Mutating a minibinder against a bacterial carboxymuconolactone decarboxylase

The binder covers a mostly helical surface of a bacterial carboxymuconolactone decarboxylase. This surface includes the target's flexible-looking N-terminal segment and several aromatic and aliphatic patches bordered by charged side chains. The binder, 78 residues long, meets it with three helices and a short C-terminal tail. Every structure and every effect on binding described here is a computational prediction, with nothing measured.

Target sequence: MSISNAFLTFAKEAPQQQSAWSELVERLDIASALDKKTQALAYLAVLAAARLVGGIPFHVKQAKELGATRDEIIGSILVGLPAVGNAVIQALPAALSAFDEE

Starting binder: SAKEKKVKRLLKRVKRLVKFVLKLLKKQMKKAPGSDKSKKEGIRAVMKMTRKVLKAAKKSTDPKKLQGLIRVLQLPNN

The two are predicted to dock like this:
């Protein structure tokens, strides 16, 4: 598990934009009406649909720390199946491997 | 109070996430080729961001602020 070269480059080359993005992230979380477990599961659905598989293991572990069950992880990953199909299925191996890891 | 206990728990989670992110970055710094100055500078930039978040968290008594800072610490791992 590592921080992507894209994010490292972003932070180095565009520090003002990275700072603005961090402020956006913080403000969106404060404004959110979702409880944090629900929000973590919803975020996994977005990662799966967007094919951002590299981030899935970390965010599965974050959801698990908030009390997400294995079946809730599966449901979150697959909720986008009717909309985007195979893209979300491809996230299952990484998600379940991360959940099952000690 | 219940608010004070929540702040304490959230700050502990911030500290745990900061340690995790810094550990990843130190490992990546060690593995980066000595000639890859651009990658090393990127790692330092994210370390700086991470330490700035920790400093802000230590000053806060607001659970919503601390939750937002936790979120900021999660997104380098997208």
């Amino acid at each position: 598990m590592s921080i992507s070269n894209a994010f490292l480059t972003f932070a180095k080359e565009a520090p003002q934009q990275q700072s603005a993005w961090s402020e956006l992230v913080e403000r969106l979380d404060i404004a959110s009406a979702l409880d944090k477990k629900t929000q973590a599961l919803a975020y996994l659905a977005v990662l799966a649909a967007a094919r951002l598989v590299g981030g899935i293991p970390f965010h599965v572990k974050q959801a698990k720390e908030l009390g997400a069950t294995r079946d809730e992880i599966i449901g979150s990953i697959l909720v986008g199946l009717p909309a985007v199909g195979n893209a979300v299925i491809q996230a299952l191996p990484a998600a379940l491997s991360a959940f099952d890891e000690e | 109070s219940a608010k004070e206990k929540k702040v304490k728990r959230l700050l502990k989670r911030v500290k745990r996430l900061v340690k995790f992110v810094l550990k990843l970055l130190k490992k990546q710094m060690k593995k980066a080729p000595g000639s890859d100055k651009s990658k090393k500078e990127g790692i330092r930039a994210v370390m700086k961001m991470t330490r700035k978040v920790l400093k802000a968290a230590k000053k806060s008594t607001d659970p919503k602020k601390l939750q937002g800072l936790i979120r900021v610490l999660q997104l380098p791992n997208n």

Each mutation changes the binder. Each trial is built on and compared with the incumbent, the best design so far, which at first is the starting binder.

1. With G68R+Q74L, the binder's predicted hold on the target loosens. Both positions lie in helix 3. Gly68 hydrogen-bonds through its backbone to target Asp29, whereas arginine lies against target Glu26, Asp29 and Ile30 and forms a salt bridge with Glu26. Leu74 keeps the contact that Gln74 makes with target Phe58, but its hydrocarbon side chain cannot hydrogen-bond to target Gln62. The lost hydrogen bonds may outweigh the new packing, though neither mutation can be blamed alone. The pair is dropped.

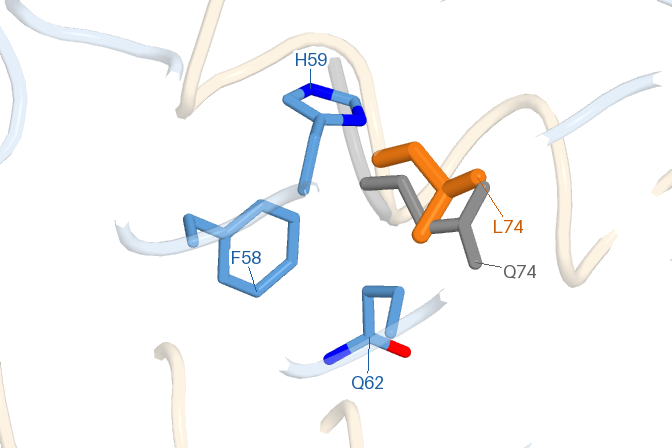
Q74L beside target Phe58, His59 and Gln62, with the old side chain in gray, the new one in orange and target residues in blue. Throughout, dashed lines are the polar contacts of just the one model drawn; a bond that most other predictions lack is treated as absent in the text.

2. The P76Y variant is predicted to bind about as strongly as the incumbent. Pro76, in the tail, rests on target Ile3 and Phe7, while tyrosine touches only Phe7. The binder's Asn78 also loses its hydrogen bonds to target Gly55 and His59. The larger ring brings no net benefit, and proline stays.

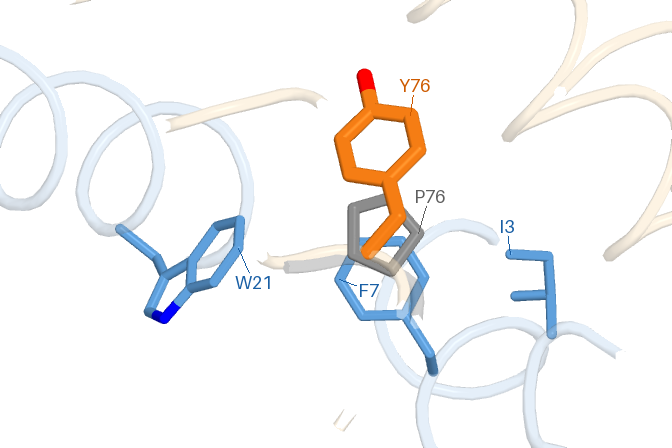
P76Y with target Ile3, Phe7 and Trp21.

3. Swapped into the incumbent, N77F boosts predicted binding. Asn77, in the tail, contacts only target Phe58. Phenylalanine keeps that contact, reaches target Met1 and Ile3, and hydrogen-bonds through its backbone to target His59. A nonpolar ring suits these greasy neighbors, which probably explains the gain. Elsewhere in the binder, Leu24 settles against target Ser2 and Ile3, and Arg71 gains a hydrogen bond to target Tyr43, although Asn78 lets go of target Gly55 and His59. This variant becomes the incumbent.

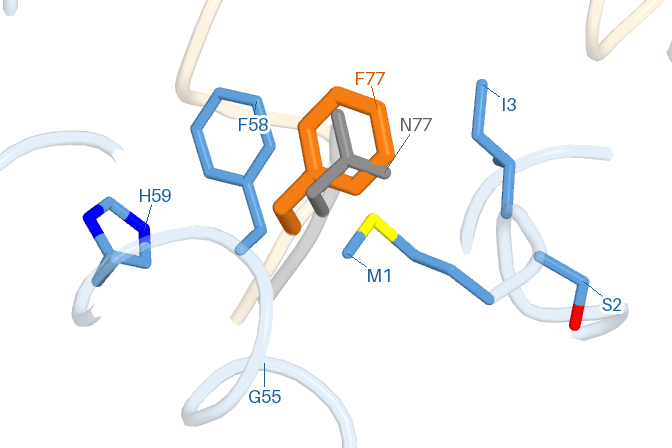
N77F among target Met1, Ser2, Ile3, Gly55, Phe58 and His59.

4. After Q74N+F77Y, the modelled binder holds the target far more loosely than the incumbent does. Asn74 still lies against target Phe58 and His59, but it is one methylene shorter than glutamine and makes no hydrogen bond to target Gln62. Tyr77 keeps the packing on target Met1, Ile3 and Phe58 while losing the backbone hydrogen bond to His59. The shortened reach, a hydroxyl in nonpolar surroundings, or both could be responsible. The incumbent stands.

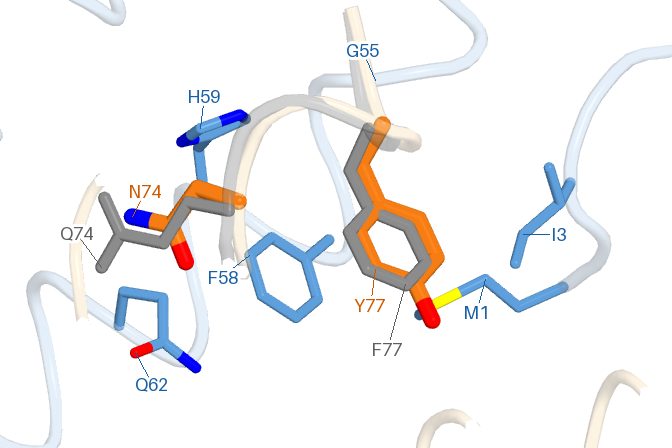
F77Y and Q74N with target Met1, Ile3, Gly55, Phe58, His59 and Gln62.

5. With N78S, the computed grip on the target is essentially unchanged. The terminal Asn78 hydrogen-bonds to target Tyr43, whereas serine only grazes target Tyr43, Leu47, Leu52 and His59. The binder's Arg71 loses its hydrogen bond to Tyr43 as well, so these bonds seem to matter little in this design. Asparagine is retained.

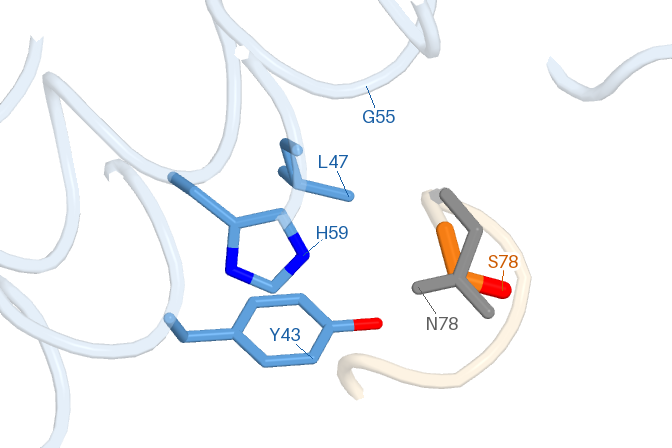
N78S near target Tyr43, Leu47, Gly55 and His59.

6. The R16N+Q67Y variant is expected to bind about as strongly as the incumbent. In helix 1, Arg16 forms a salt bridge with target Glu65, and asparagine makes no lasting contact. In helix 3, tyrosine lies against target Lys36 just as Gln67 does. Both positions appear tolerant, unless opposing effects cancel. Neither mutation is kept.

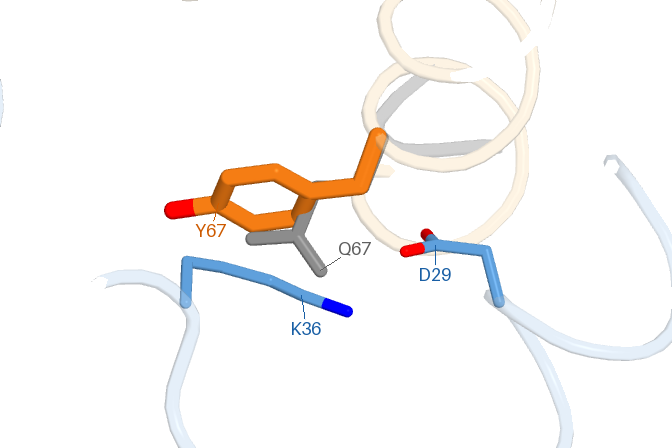
Q67Y beside target Asp29 and Lys36.

7. Introduced into the incumbent, G42F+M49I severely impairs predicted binding. In helix 2, Gly42 only brushes target Leu8 and Lys12, whereas phenylalanine presses on both and on target Thr9 and Glu13. Ile49 gives up the packing of Met49 against target Gln18. The binder's Ser38, Lys39 and Ala45 also lose contacts with target Lys12, Leu8 and Ala11, respectively. This suggests that the ring wedges apart helices that glycine allows to sit close, although M49I may share the blame. The pair is discarded.

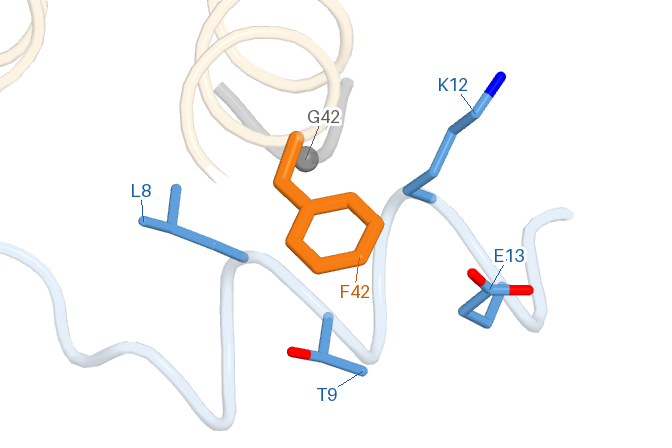
G42F against target Leu8, Thr9, Lys12 and Glu13.

8. After L24V, the binder is predicted to hold on about as tightly as the incumbent does. Leu24, in helix 1, covers target Met1, Ser2 and Ile3. The shorter valine no longer reaches Met1 but keeps the others, which is apparently enough. Leucine stays.

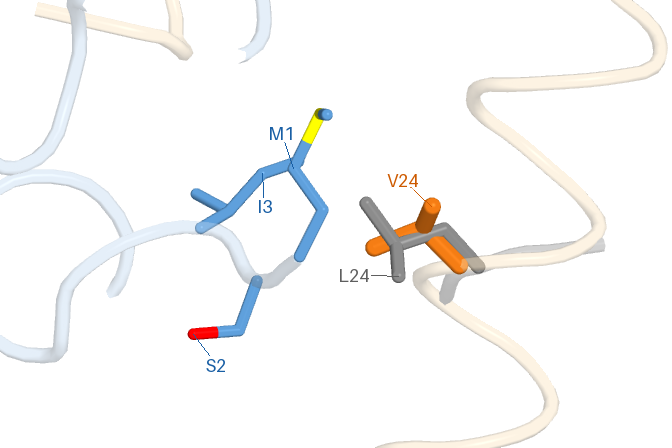
L24V with target Met1, Ser2 and Ile3.

9. With L75F, the modelled hold on the target weakens. At the end of helix 3, leucine and phenylalanine both contact target Phe7, Trp21 and Val25, so the contacts do not readily explain the loss. The site may be too cramped for a rigid ring, despite its nonpolar lining. The mutation is dropped.

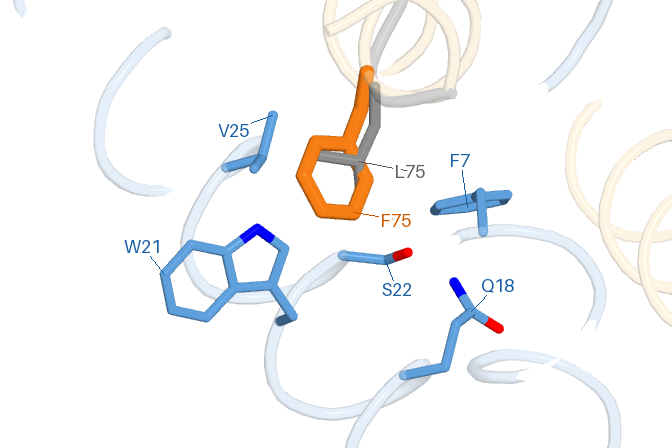
L75F among target Phe7, Gln18, Trp21, Ser22 and Val25.

10. The K65S variant binds about as strongly as the incumbent in the prediction. Lys65, in helix 3, lies against target Glu26 and forms a salt bridge with it, while serine only skims target Glu26 and Ile30. The charge pair seems to add little, perhaps because water competes for both partners. Lysine is retained.

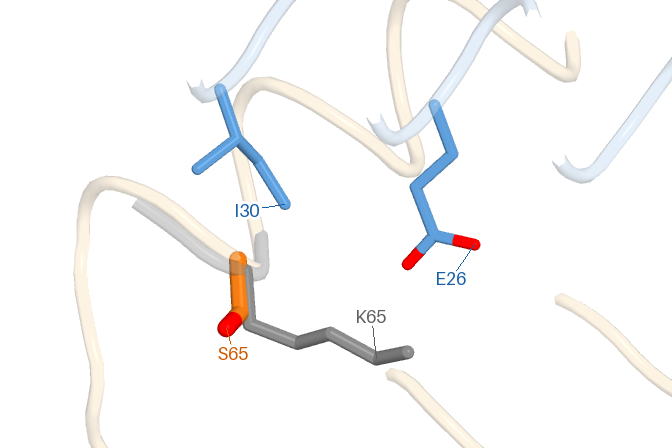
K65S near target Glu26 and Ile30.

11. Placed in the incumbent, R16I does not appreciably alter predicted binding. The salt bridge from Arg16 to target Glu65 disappears, and isoleucine finds no stable partner. This single mutation supports the reading from trial 6 that the bridge is dispensable. The incumbent carries on unchanged.

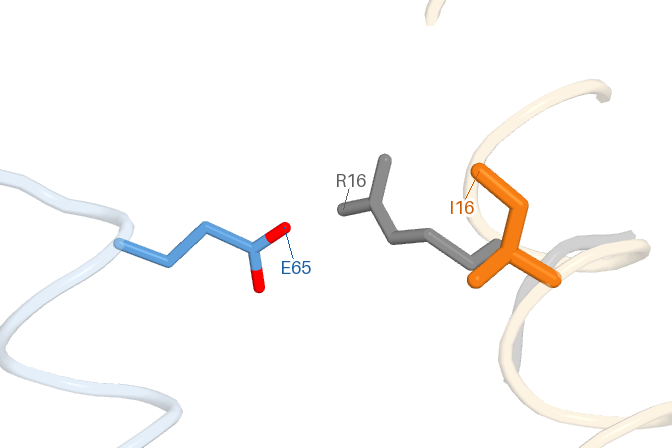
R16I opposite target Glu65.

12. After K65R, the binder's computed hold is about as tight as the incumbent's. Arginine preserves the positive charge and the salt bridge to target Glu26, though it loses the packing that lysine makes there. With serine also tolerated, binder position 65 looks permissive. Lysine stays.

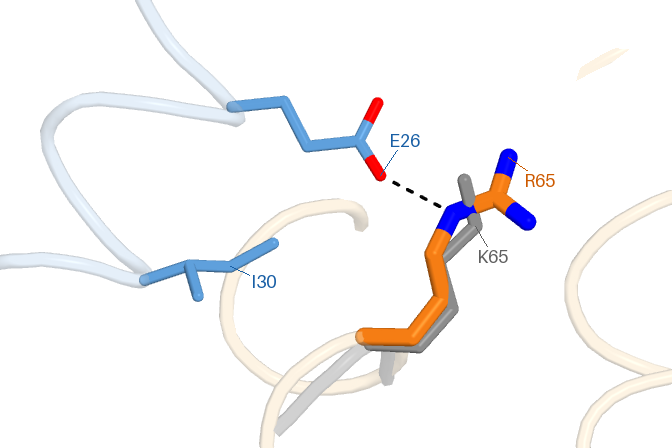
K65R with target Glu26 and Ile30.

13. With K26D+T61N, the predicted hold on the target stays much the same. Binder position 26 is in helix 1 and position 61 is in a loop, and neither makes a steady contact with the target before or after mutation. That probably explains why even a charge reversal passes unnoticed. The pair is not kept.

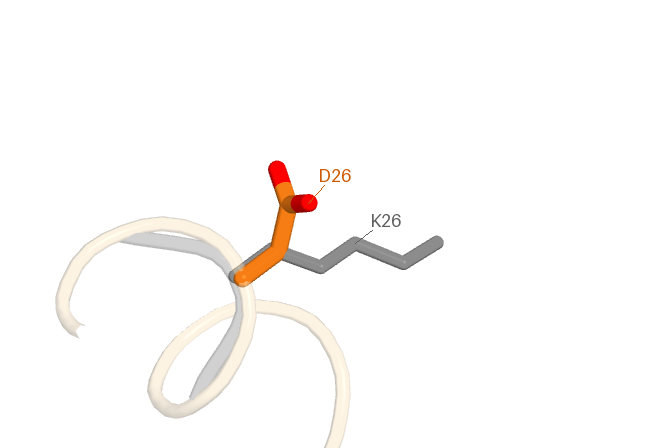
K26D, with no target residue close enough to be drawn.

14. The Q67N+L75S variant is predicted to bind more strongly than the incumbent. Asn67 keeps the contact of Gln67 with target Lys36. Ser75 remains against target Trp21 and Val25 but gives up leucine's contact with target Phe7. Meanwhile the binder's Asn78 meets target Leu47 and regains its backbone hydrogen bond with target Gly55. A smaller residue at 75 may let the tail seat better, but the trial does not separate the two mutations. Both pass into the new incumbent.

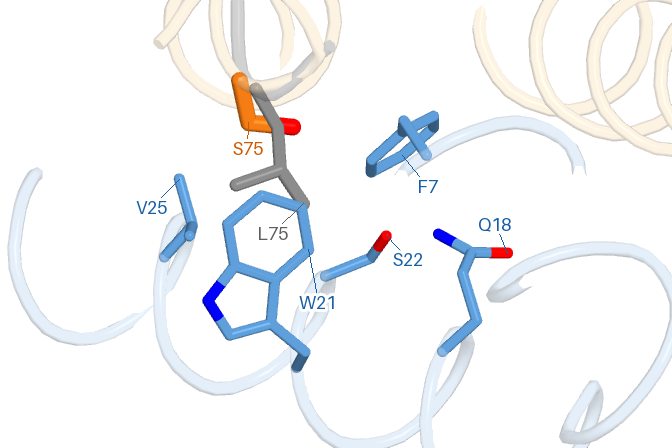
L75S among target Phe7, Gln18, Trp21, Ser22 and Val25.

15. Swapped into this incumbent, S75Q+F77E impairs predicted binding. Gln75 touches target Val25 but loses serine's contact with target Trp21. Glu77 keeps only target Phe58, giving up target Met1 and Ile3 and the backbone hydrogen bond to target His59. A carboxylate is a poor match for that nonpolar patch, and glutamine may be too long for its site, so either could contribute. Ser75 and Phe77 remain.

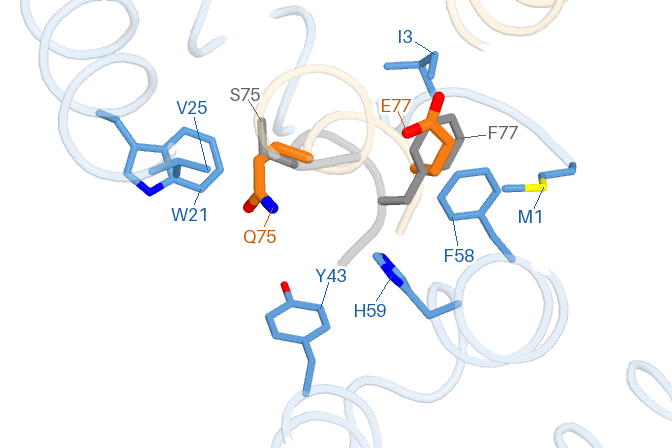
F77E and S75Q with target Met1, Ile3, Trp21, Val25, Tyr43, Phe58 and His59.

16. After S75V, the binder is expected to hold on more loosely than the incumbent does. Valine contacts target Trp21 and Val25 just as serine does, but the binder's Arg71 loses its packing on Val25 and its hydrogen bond to target Tyr43. The branched side chain may crowd this spot or suit the helix end poorly. This trial isolates position 75 and favors serine over valine, so serine stays.

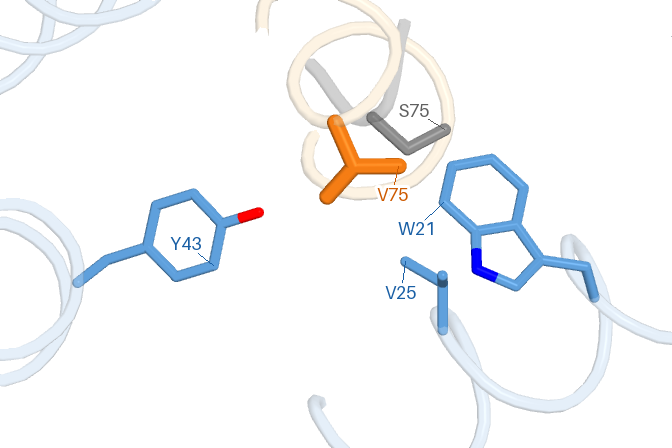
S75V beside target Trp21, Val25 and Tyr43.

17. With R16K+Q28L, the computed hold on the target slackens. Lys16 preserves the salt bridge of Arg16 to target Glu65. Gln28, in helix 1, lies against target Ser2 and hydrogen-bonds to the backbone of target Ile3, whereas leucine cannot form that bond and only grazes Ile3. Because position 16 tolerates isoleucine, Q28L is the likelier cause, though it is not tested alone. The pair is dropped.

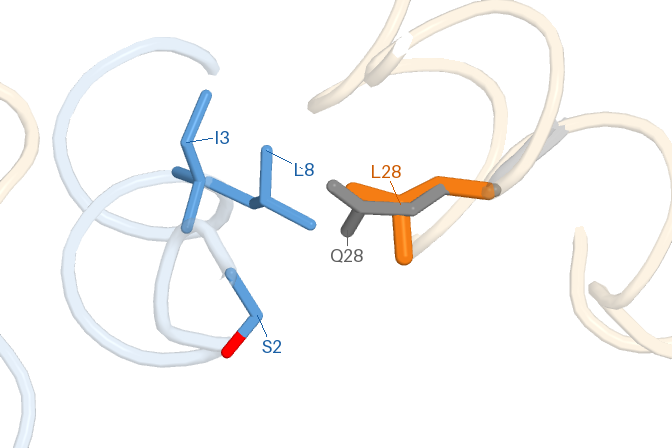
Q28L near target Ser2, Ile3 and Leu8.

The best design overall is the incumbent from trial 14, carrying Q67N+L75S+N77F. It is predicted to bind far better than the starting binder, and its interface is modelled with confidence.

Final binder: SAKEKKVKRLLKRVKRLVKFVLKLLKKQMKKAPGSDKSKKEGIRAVMKMTRKVLKAAKKSTDPKKLNGLIRVLQSPFN

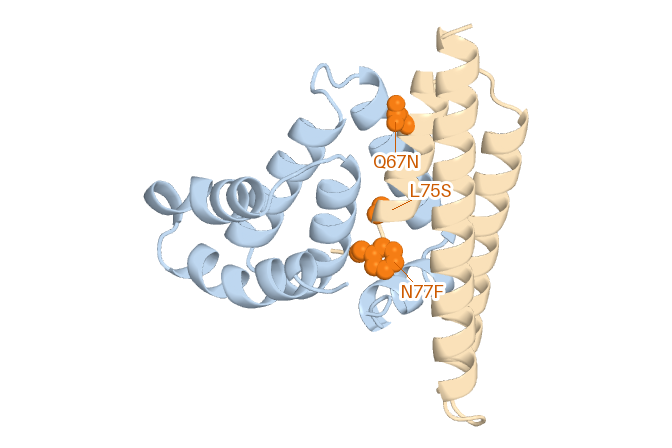
The whole final complex, with the target in pale blue, the binder in pale orange and the side chains that differ from the start as orange spheres.

The predictions favor a binder that covers the target's Met1, Ile3 and Phe58 with nonpolar side chains. Phenylalanine at binder position 77 is the clearest single gain, and binder Leu17, Phe20, Leu24, Leu25 and Pro76 share that surface. At binder position 75, facing target Trp21 and Val25, they favor a small side chain, with serine the best of those tried. They also favor keeping binder Gln28 and Gln74, whose amides reach the backbone of target Ile3 and the side chain of target Gln62, and keeping Gly42 and Gly68 where the helices approach the target closely. The evidence for those four positions comes only from paired mutations.

The predictions argue against phenylalanine or valine at binder position 75 and, less certainly, against bulk at 42 or a hydroxyl or charge at 77. The salt bridges from binder positions 16 and 65 can each be given up with little predicted effect, so snug packing and well-placed hydrogen bonds appear to matter more here than those charge pairs.